# Editing a minibinder against a Knr4/Smi1-like protein

The starting design was a 65-residue minibinder that laid an extended N-terminal loop and two helices against its target, a Knr4/Smi1-like domain-containing protein from Bacillota. All structures and binding effects here were computed, not measured.

Target: MSKIVTWKNSNGKLLGNEIVDAEKQLNVKFPQDYIEVVSENDGGYPHPNKFKFNDKEEVFNNLISFKEDDYSNIFEVLEDVFDRIVKGVIPIAEDPFGNLICFDFRDKKVPNVIFWNHEVADKDSEKSILFICETFTELLNMLY

Starting binder: GFAKMPEPKMPRTTQEKIERLAAYVKALRDSGESDAEVNHFIEMVRAKYPPEFFQEFLRYVAENL

Co-folded model of the target and the binder:
Amino acid sequence: MSKIVTWKNSNGKLLGNEIVDAEKQLNVKFPQDYIEVVSENDGGYPHPNKFKFNDKEEVFNNLISFKEDDYSNIFEVLEDVFDRIVKGVIPIAEDPFGNLICFDFRDKKVPNVIFWNHEVADKDSEKSILFICETFTELLNMLY
Amino acid sequence: GFAKMPEPKMPRTTQEKIERLAAYVKALRDSGESDAEVNHFIEMVRAKYPPEFFQEFLRYVAENL
Repeated sequence: MSKIVTWKNSNGKLLGNEIVDAEKQLNVKFPQDYIEVVSENDGGYPHPNKFKFNDKEEVFNNLISFKEDDYSNIFEVLEDVFDRIVKGVIPIAEDPFGNLICFDFRDKKVPNVIFWNHEVADKDSEKSILFICETFTELLNMLY
Repeated sequence: GFAKMPEPKMPRTTQEKIERLAAYVKALRDSGESDAEVNHFIEMVRAKYPPEFFQEFLRYVAENL
């Protein structure tokens, strides 16, 4: 059964240039289902916001923002983790514990959704990445 | 609504992790989340970290919030 997600405290509607500019700079094409949500709800907080994968409860706290003046904008986040995150893994959301939810673009044009565990990444960057699901919409349907 | 995630964005030291988690507790309370939601988050901290870390986190919350 699909769940309705309410987005709160967003930066509002994007003009679309921010996303296109980020795609160019990062050399990726974001999936349309993600673009549709983030363009209306940049940096937003979903409700409900919890999900389970691998028998663990996690939090989708907020979308990472495309706006330059947001503390959690995508380039600030990437700057913070560039030494521990594998190339082709692009952050899209964060949790309260310092972990990230990311698109995994490695060797594919259509990314899947992965969890990036910051505690593991300090020790072993390859083990930091755990599969969550295939699409952003699937992830939103997992929220409770 | 919630405030944006506080600094440090990517905590590395024990103290940085505690401070970020405590700031999140404060943000939940300031946004009007129920005591049950705040307690649920605190239980998530207990579940994810060693007991020594959790006790220090609780002490920090009590002294600073």

The binder's loop ran from target Tyr45 past Tyr71 toward Val81 and Leu100. Its helices gathered Leu21, Tyr24, Phe41 and Met44 around target Pro96 and Phe97, with salt bridges at the rim. A script made each trial's edits on the best binder so far, the incumbent.

1. Lysine 9, which touched target Tyr71 and paired with Glu76, was changed to arginine. The variant was predicted to bind better and became the incumbent. Arg9 kept Tyr71, added Val77 and switched its salt bridge to Asp80, while binder Arg12 gained one with target Asp122. Arginine's longer reach probably suited this acidic patch.

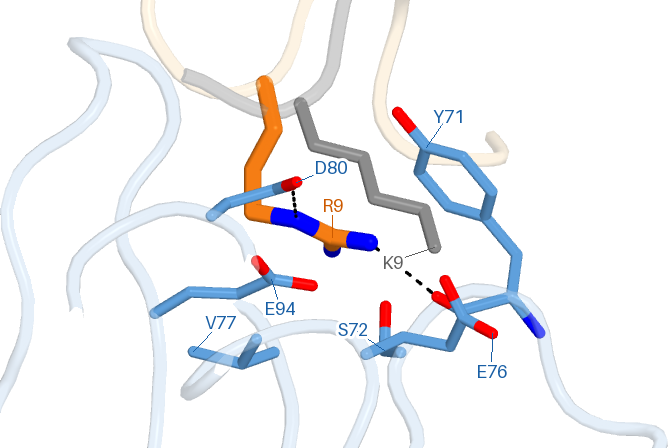
Lysine 9 (gray) to arginine (orange), with target residues including Tyr71, Glu76 and Asp80 in blue. Throughout, dashed lines are the polar contacts of just the one model drawn; some don't hold up in repeat predictions, and the text doesn't count them.

2. The edits were lysine 4 to methionine, glutamate 7 to asparagine, tyrosine 24 to aspartate and phenylalanine 41 to isoleucine. The first two sites lay by target Tyr71, and both rings rested on Pro96. The variant came out far behind in the prediction. It could not be placed reliably, perhaps because the aromatic cover over Pro96 was gone.

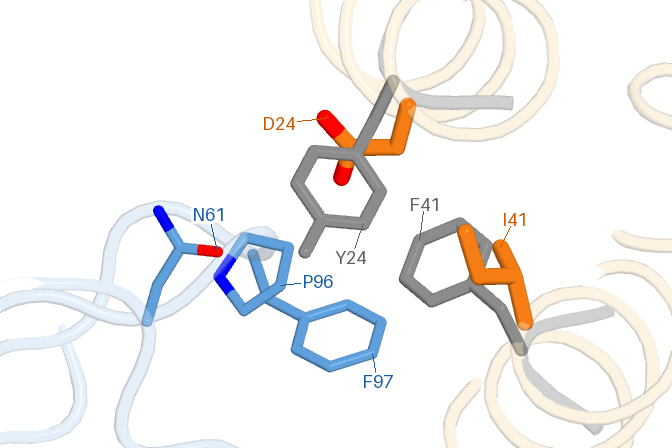
Tyrosine 24 to aspartate and phenylalanine 41 to isoleucine, overlaid on the earlier pose by target Asn61, Pro96 and Phe97.

3. This trial changed phenylalanine 2 to methionine, arginine 9 back to lysine, methionine 10 to arginine and methionine 44 to isoleucine. The old residues met target Tyr45, Tyr71, Val81 and Phe97, respectively. Superior by the score, the set was carried forward. Arg10 bridged to target Asp80 and Glu94 and hydrogen-bonded to the Gly98 backbone, while Ile44 retained Phe97. The new bridges plausibly outweighed repulsion from target Arg84, though no edit was isolated here.

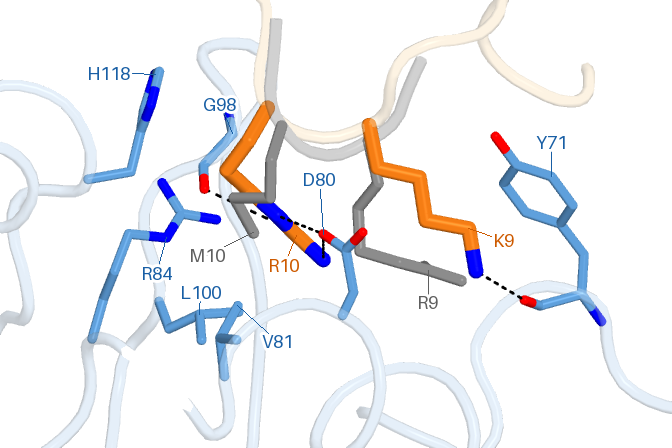
Methionine 10 to arginine and arginine 9 to lysine, near target Tyr71, Asp80, Arg84 and Gly98.

4. Alanine 3, which had no steady partner, became valine. Predicted binding was essentially unchanged, and the incumbent stayed. Val3 made backbone hydrogen bonds to target Tyr45 and Asn61, with no evident benefit.

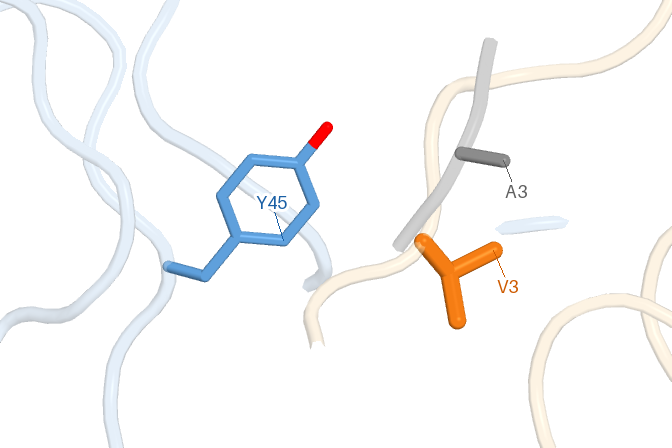
Alanine 3 to valine, beside target Tyr45.

5. Lysine 4 went to methionine, arginine 10 to histidine, lysine 17 to glutamate and glutamate 33 to glycine. Arg10 had paired with target Asp80 and Glu94, and Lys17 with Glu119; the others made little contact. The edits were predicted to destabilize the complex greatly, and no dependable pose emerged. Stripping positive charge from an interface with an acidic partner was a likely cause.

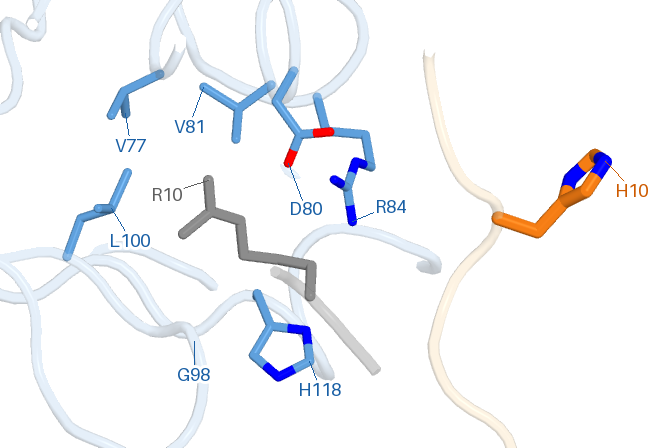
Arginine 10 to histidine, overlaid on the earlier pose near target Asp80, Arg84 and His118.

6. Next came methionine 2 to proline, methionine 5 to phenylalanine, arginine 12 to methionine and isoleucine 44 to methionine. The old residues bonded to target Tyr45, grazed Pro96, paired with Asp122 and touched Phe97, respectively. The variant was predicted to bind worse. The binder shifted, and its Glu7 and Lys9 left target Tyr71. Losing the Asp122 bridge and the Tyr45 backbone bond (proline has no amide hydrogen) may have contributed.

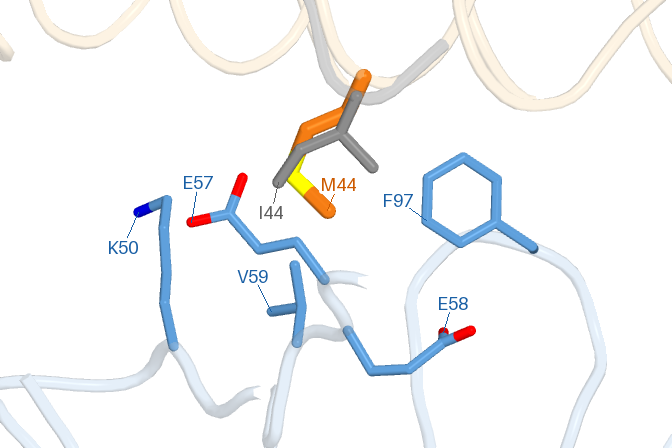
Isoleucine 44 to methionine, against target Lys50, Glu57, Val59 and Phe97.

7. Lysine 9 was changed to glutamate, tyrosine 24 to arginine and lysine 48 to glutamine. Their target partners had included Tyr71, Pro96 and Glu58, in that order. The result was far inferior by the score, with no trustworthy placement. Possibly it suffered both from losing a ring and from carrying an acid toward acidic residues.

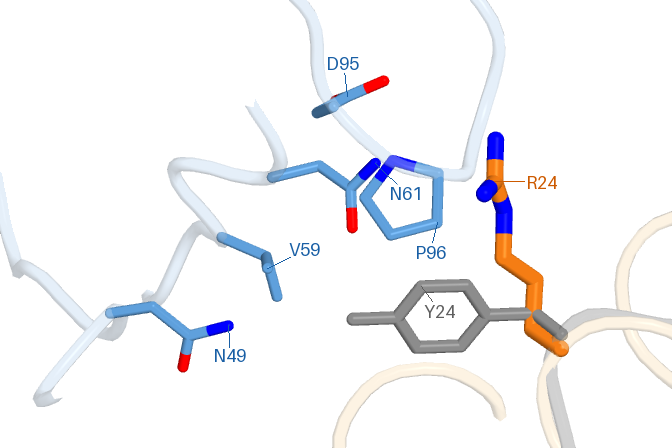
Tyrosine 24 to arginine, overlaid on the earlier pose by target Asn61 and Pro96.

8. The trial combined proline 11 to histidine, arginine 12 to tyrosine and arginine 20 to asparagine. These had engaged target His118, Asp122 and the Pro96 backbone, respectively. In the prediction it fell far behind. The pose moved and none of the replacements found a steady partner, suggesting that the originals had helped position the binder.

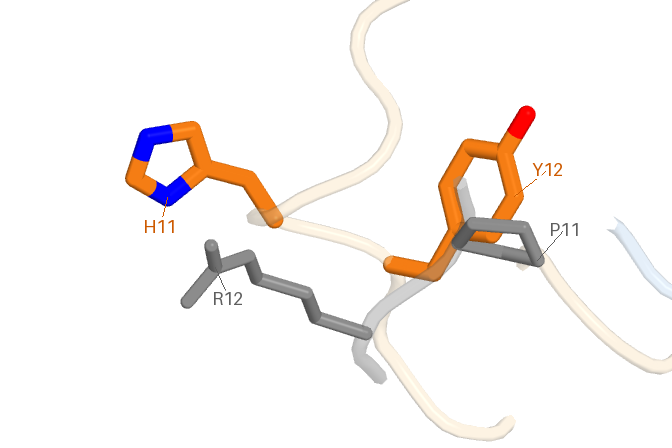
Proline 11 to histidine and arginine 12 to tyrosine, with the old binder overlaid on the new pose and no target residue near enough to draw.

9. Arginine 20 went to histidine, tyrosine 24 to phenylalanine, glutamate 33 to threonine and tyrosine 49 to leucine. Glu33 only brushed the target, but the others hydrogen-bonded to its Pro96, Asn61 and Glu119. Much worse binding was predicted, and the pose was uncertain. Removing those bonding groups together could account for it.

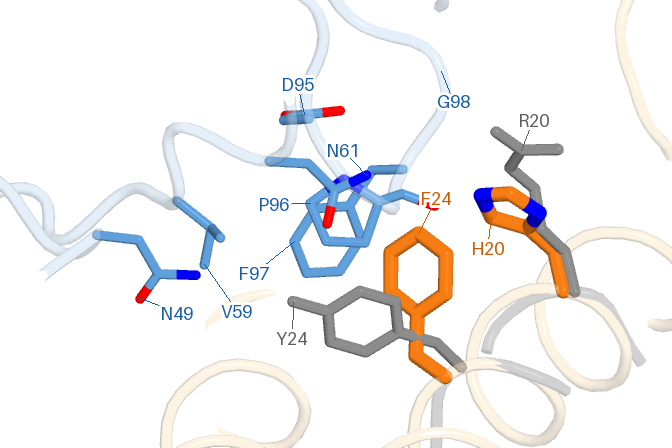
Tyrosine 24 to phenylalanine and arginine 20 to histidine, overlaid on the earlier pose around target Asn61, Pro96 and Phe97.

10. The edits were arginine 10 to glycine, tyrosine 24 to phenylalanine and phenylalanine 41 to leucine. Arg10 had held target Asp80 and Glu94, Tyr24 had bonded to Asn61, and Phe41 had covered Pro96 and Phe97. The set was predicted to destabilize the complex severely. In a shifted pose, Gly10 lacked the bridges, Phe24 lacked the hydrogen bond and Leu41 missed Phe97. Any of these losses could have mattered.

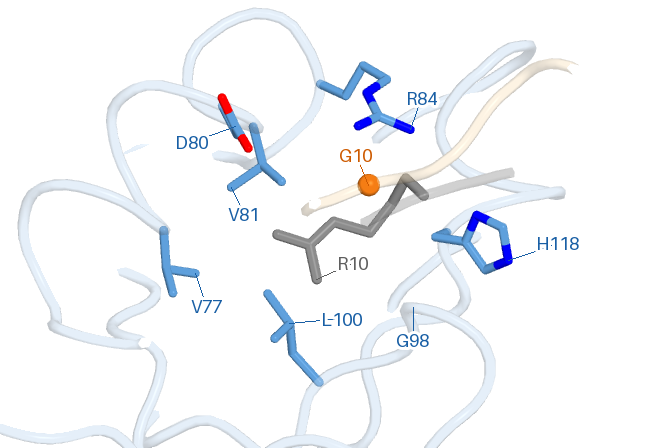
Arginine 10 to glycine, near target Asp80, Arg84 and Gly98.

11. Arginine 20 became phenylalanine, while glutamate 37, isoleucine 44 and tyrosine 49 each became aspartate. The first had bonded to target Pro96, the second to Lys50, and the other two had flanked Phe97. The variant came out far behind in the prediction. Phe20 lay against Pro96 and Phe97, but Asp37 and Asp49 had no steady partners and Asp44 sat near target Glu57. Repulsion and lost packing were plausible causes.

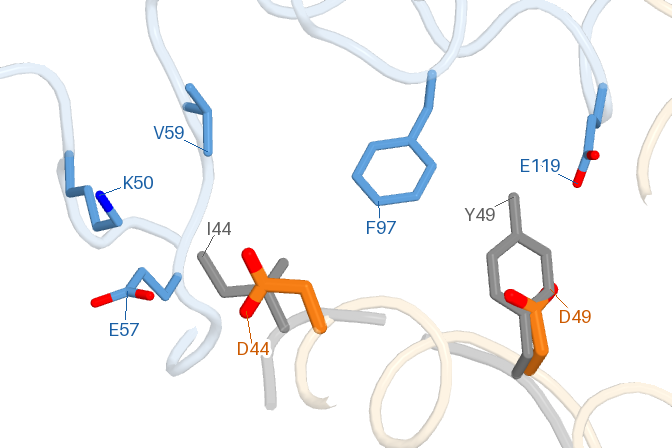
Isoleucine 44 and tyrosine 49 to aspartate, with target Glu57, Phe97 and Glu119.

12. This trial took lysine 17 to serine, phenylalanine 41 to tyrosine and lysine 48 to tyrosine. The lysines had paired with target Glu119 and Glu58, and Phe41 had covered Pro96 and Phe97. By the score it was greatly inferior, and it lacked a credible pose. Lost salt bridges, or a hydroxyl in a nonpolar contact, may have been responsible.

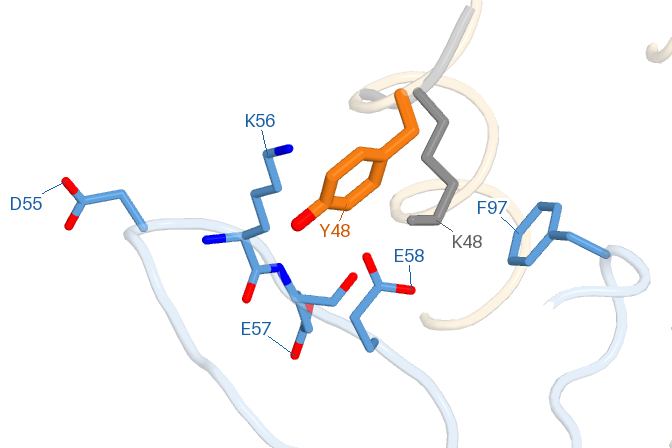
Lysine 48 to tyrosine, overlaid on the earlier pose by target Glu57, Glu58 and Phe97.

13. Glycine 1 was changed to serine, arginine 12 to phenylalanine and tyrosine 24 to arginine. Gly1 had skimmed target Tyr45, Arg12 had paired with Asp122, and Tyr24 had met Asn61 and Pro96. The variant was predicted to bind much worse and could not be positioned with confidence. As in trial 7, Arg24 was a suspect, though it never appeared alone.

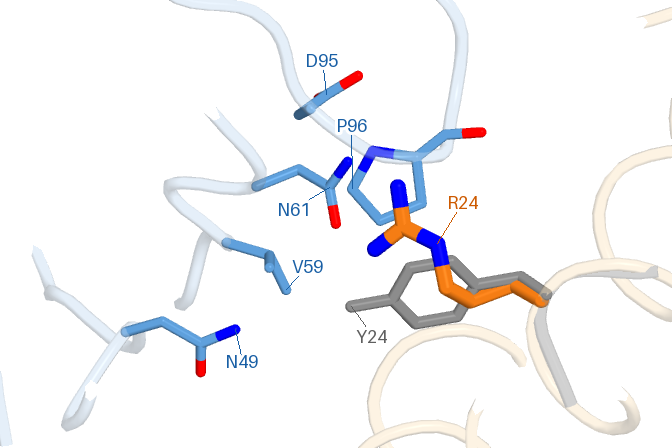
Tyrosine 24 to arginine, overlaid on the earlier pose near target Asn61, Asp95 and Pro96.

14. Tyrosine 24, bonded to target Asn61 and resting on Pro96, went to tryptophan. This edit was predicted to destabilize the complex. Trp24 reached target Tyr45 but lost the hydrogen bond, and binder Phe41 and Tyr49 let go of Phe97 and Glu119, respectively. The larger ring apparently disturbed the seating of the helices.

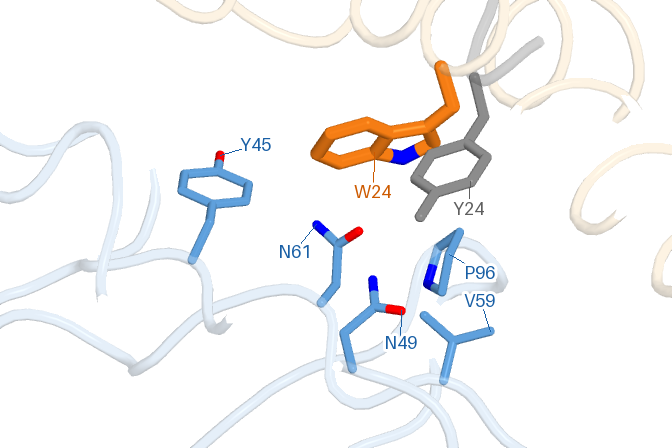
Tyrosine 24 to tryptophan, among target Tyr45, Asn61 and Pro96.

15. Arginine 10, the partner of target Asp80 and Glu94, became valine. The prediction put it far behind the incumbent. Val10 touched target Val81, Gly98 and His118 and made a backbone bond to Asp80, but the salt bridges vanished and binder Glu7 and Lys9 left Tyr71. In this arrangement, nonpolar contact seemed a poor substitute for a long cation.

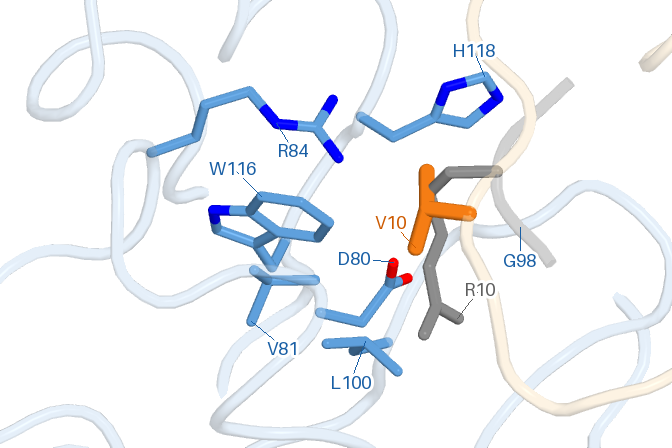
Arginine 10 to valine, beside target Asp80, Val81, Gly98 and His118.

16. Leucine 21 went to proline, phenylalanine 41 to leucine and isoleucine 44 to glutamine. All had pressed against target Phe97. Predicted binding was far worse, with no reliable pose. The edits probably eroded the nonpolar cradle for that ring, and proline may also have disrupted the first helix.

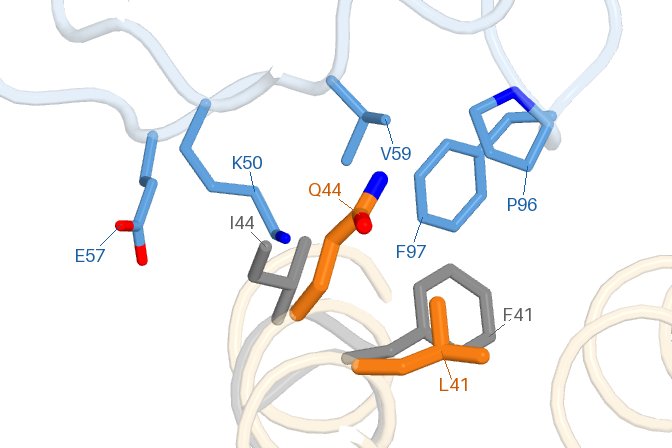
Isoleucine 44 to glutamine and phenylalanine 41 to leucine, overlaid on the earlier pose by target Pro96 and Phe97.

17. Methionine 5, in light contact with target Tyr71 and Pro96, was changed to phenylalanine. It came out about level in the prediction and was not kept. Phe5 settled against Pro96, while binder Tyr24 lost its bond to Asn61, perhaps an even trade.

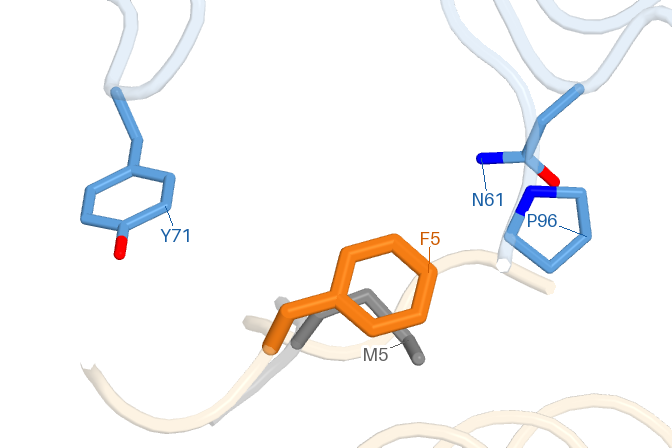
Methionine 5 to phenylalanine, with target Asn61, Tyr71 and Pro96.

18. The edits were alanine 3 to valine, proline 6 to arginine and arginine 12 to glutamine. Ala3 had no steady partner, Pro6 grazed target Tyr71, and Arg12 paired with Asp122 while lying near Arg84. The variant was predicted to bind better and became the incumbent. The pose shifted: Arg6 took over target Tyr71 from Lys9 and bridged to Glu76 and Asp80, while binder Lys4 engaged Gly43, Tyr45 and Asn62. Val3 bonded to target Asn61, and Gln12 only brushed His118. Since Val3 alone had been neutral, Arg6 was a plausible contributor, as was relief of the repulsion with Arg84.

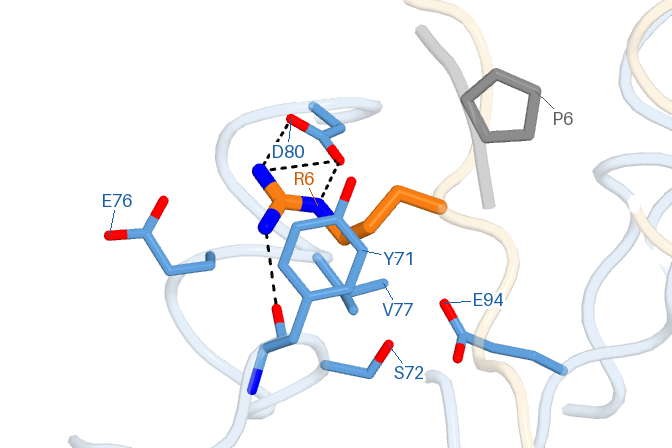
Proline 6 to arginine, with the old binder overlaid on the new pose near target Tyr71, Glu76 and Asp80.

19. Glutamate 7 went to proline, alanine 23 to glycine and arginine 29 to lysine. Glu7 now lay against target Val81 and Leu100, close to the like charges of Asp80 and Glu94; the other two had no steady contact. Predicted to stabilize the complex, the edits were kept. Pro7 nestled against target Val77, Val81 and Leu100, while Gly23 and Lys29 stayed off the interface. Replacing an awkwardly placed acid with a nonpolar ring was the likeliest explanation, though it was not tested alone.

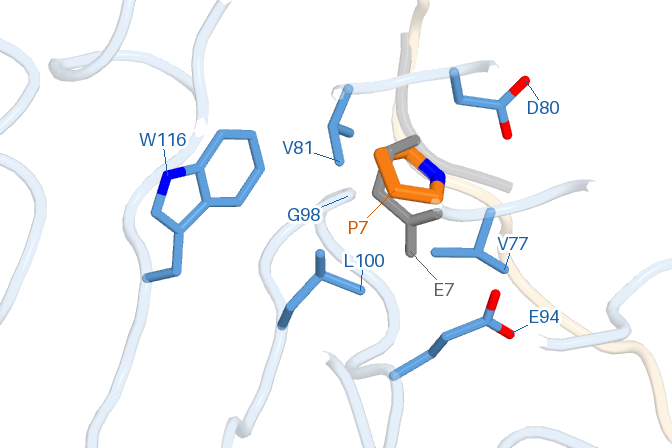
Glutamate 7 to proline, among target Val77, Asp80, Val81, Glu94 and Leu100.

The design from trial 19 was the best overall, with a confidently modelled interface and far better predicted binding than the start. It carried Met2, Val3, Arg6, Pro7, Arg10, Gln12, Gly23, Lys29 and Ile44, position 9 having returned to lysine.

Final binder: GMVKMRPPKRPQTTQEKIERLAGYVKALKDSGESDAEVNHFIEIVRAKYPPEFFQEFLRYVAENL

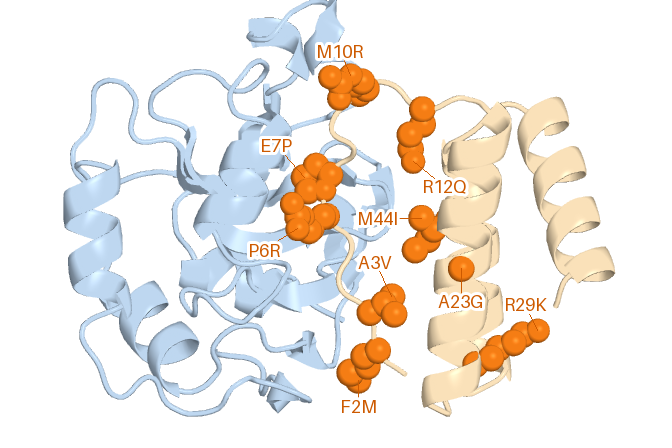
The final complex, with the target pale blue, the binder pale orange and side chains that differ from the start as orange spheres.

The predictions favored a nonpolar cradle around target Pro96 and Phe97, built from binder Leu21, Tyr24, Phe41, Ile44, Val45 and Tyr49. At position 24 they preferred tyrosine, which both covered Pro96 and bonded to Asn61. Around the cradle, binder Lys17, Glu37 and Lys48 complemented target Glu119, Lys50 and Glu58, while Arg20 and His40 bonded to the Pro96 backbone and Glu57. Support for most of these came from contacts and combined edits.

Along the binder's loop, the predictions favored backbone hydrogen bonds at positions 3 to 5, Lys4 beside target Asp70, a compact nonpolar residue against Val77, Val81 and Leu100, and an arginine reaching Asp80. That arginine role passed from position 9 to 10 to 6, and Arg10 ended without a steady contact, so its value appeared to depend on the pose. The predictions went against variants that removed the cations paired with the target's acidic patch, set acids beside acids, or made the cradle polar.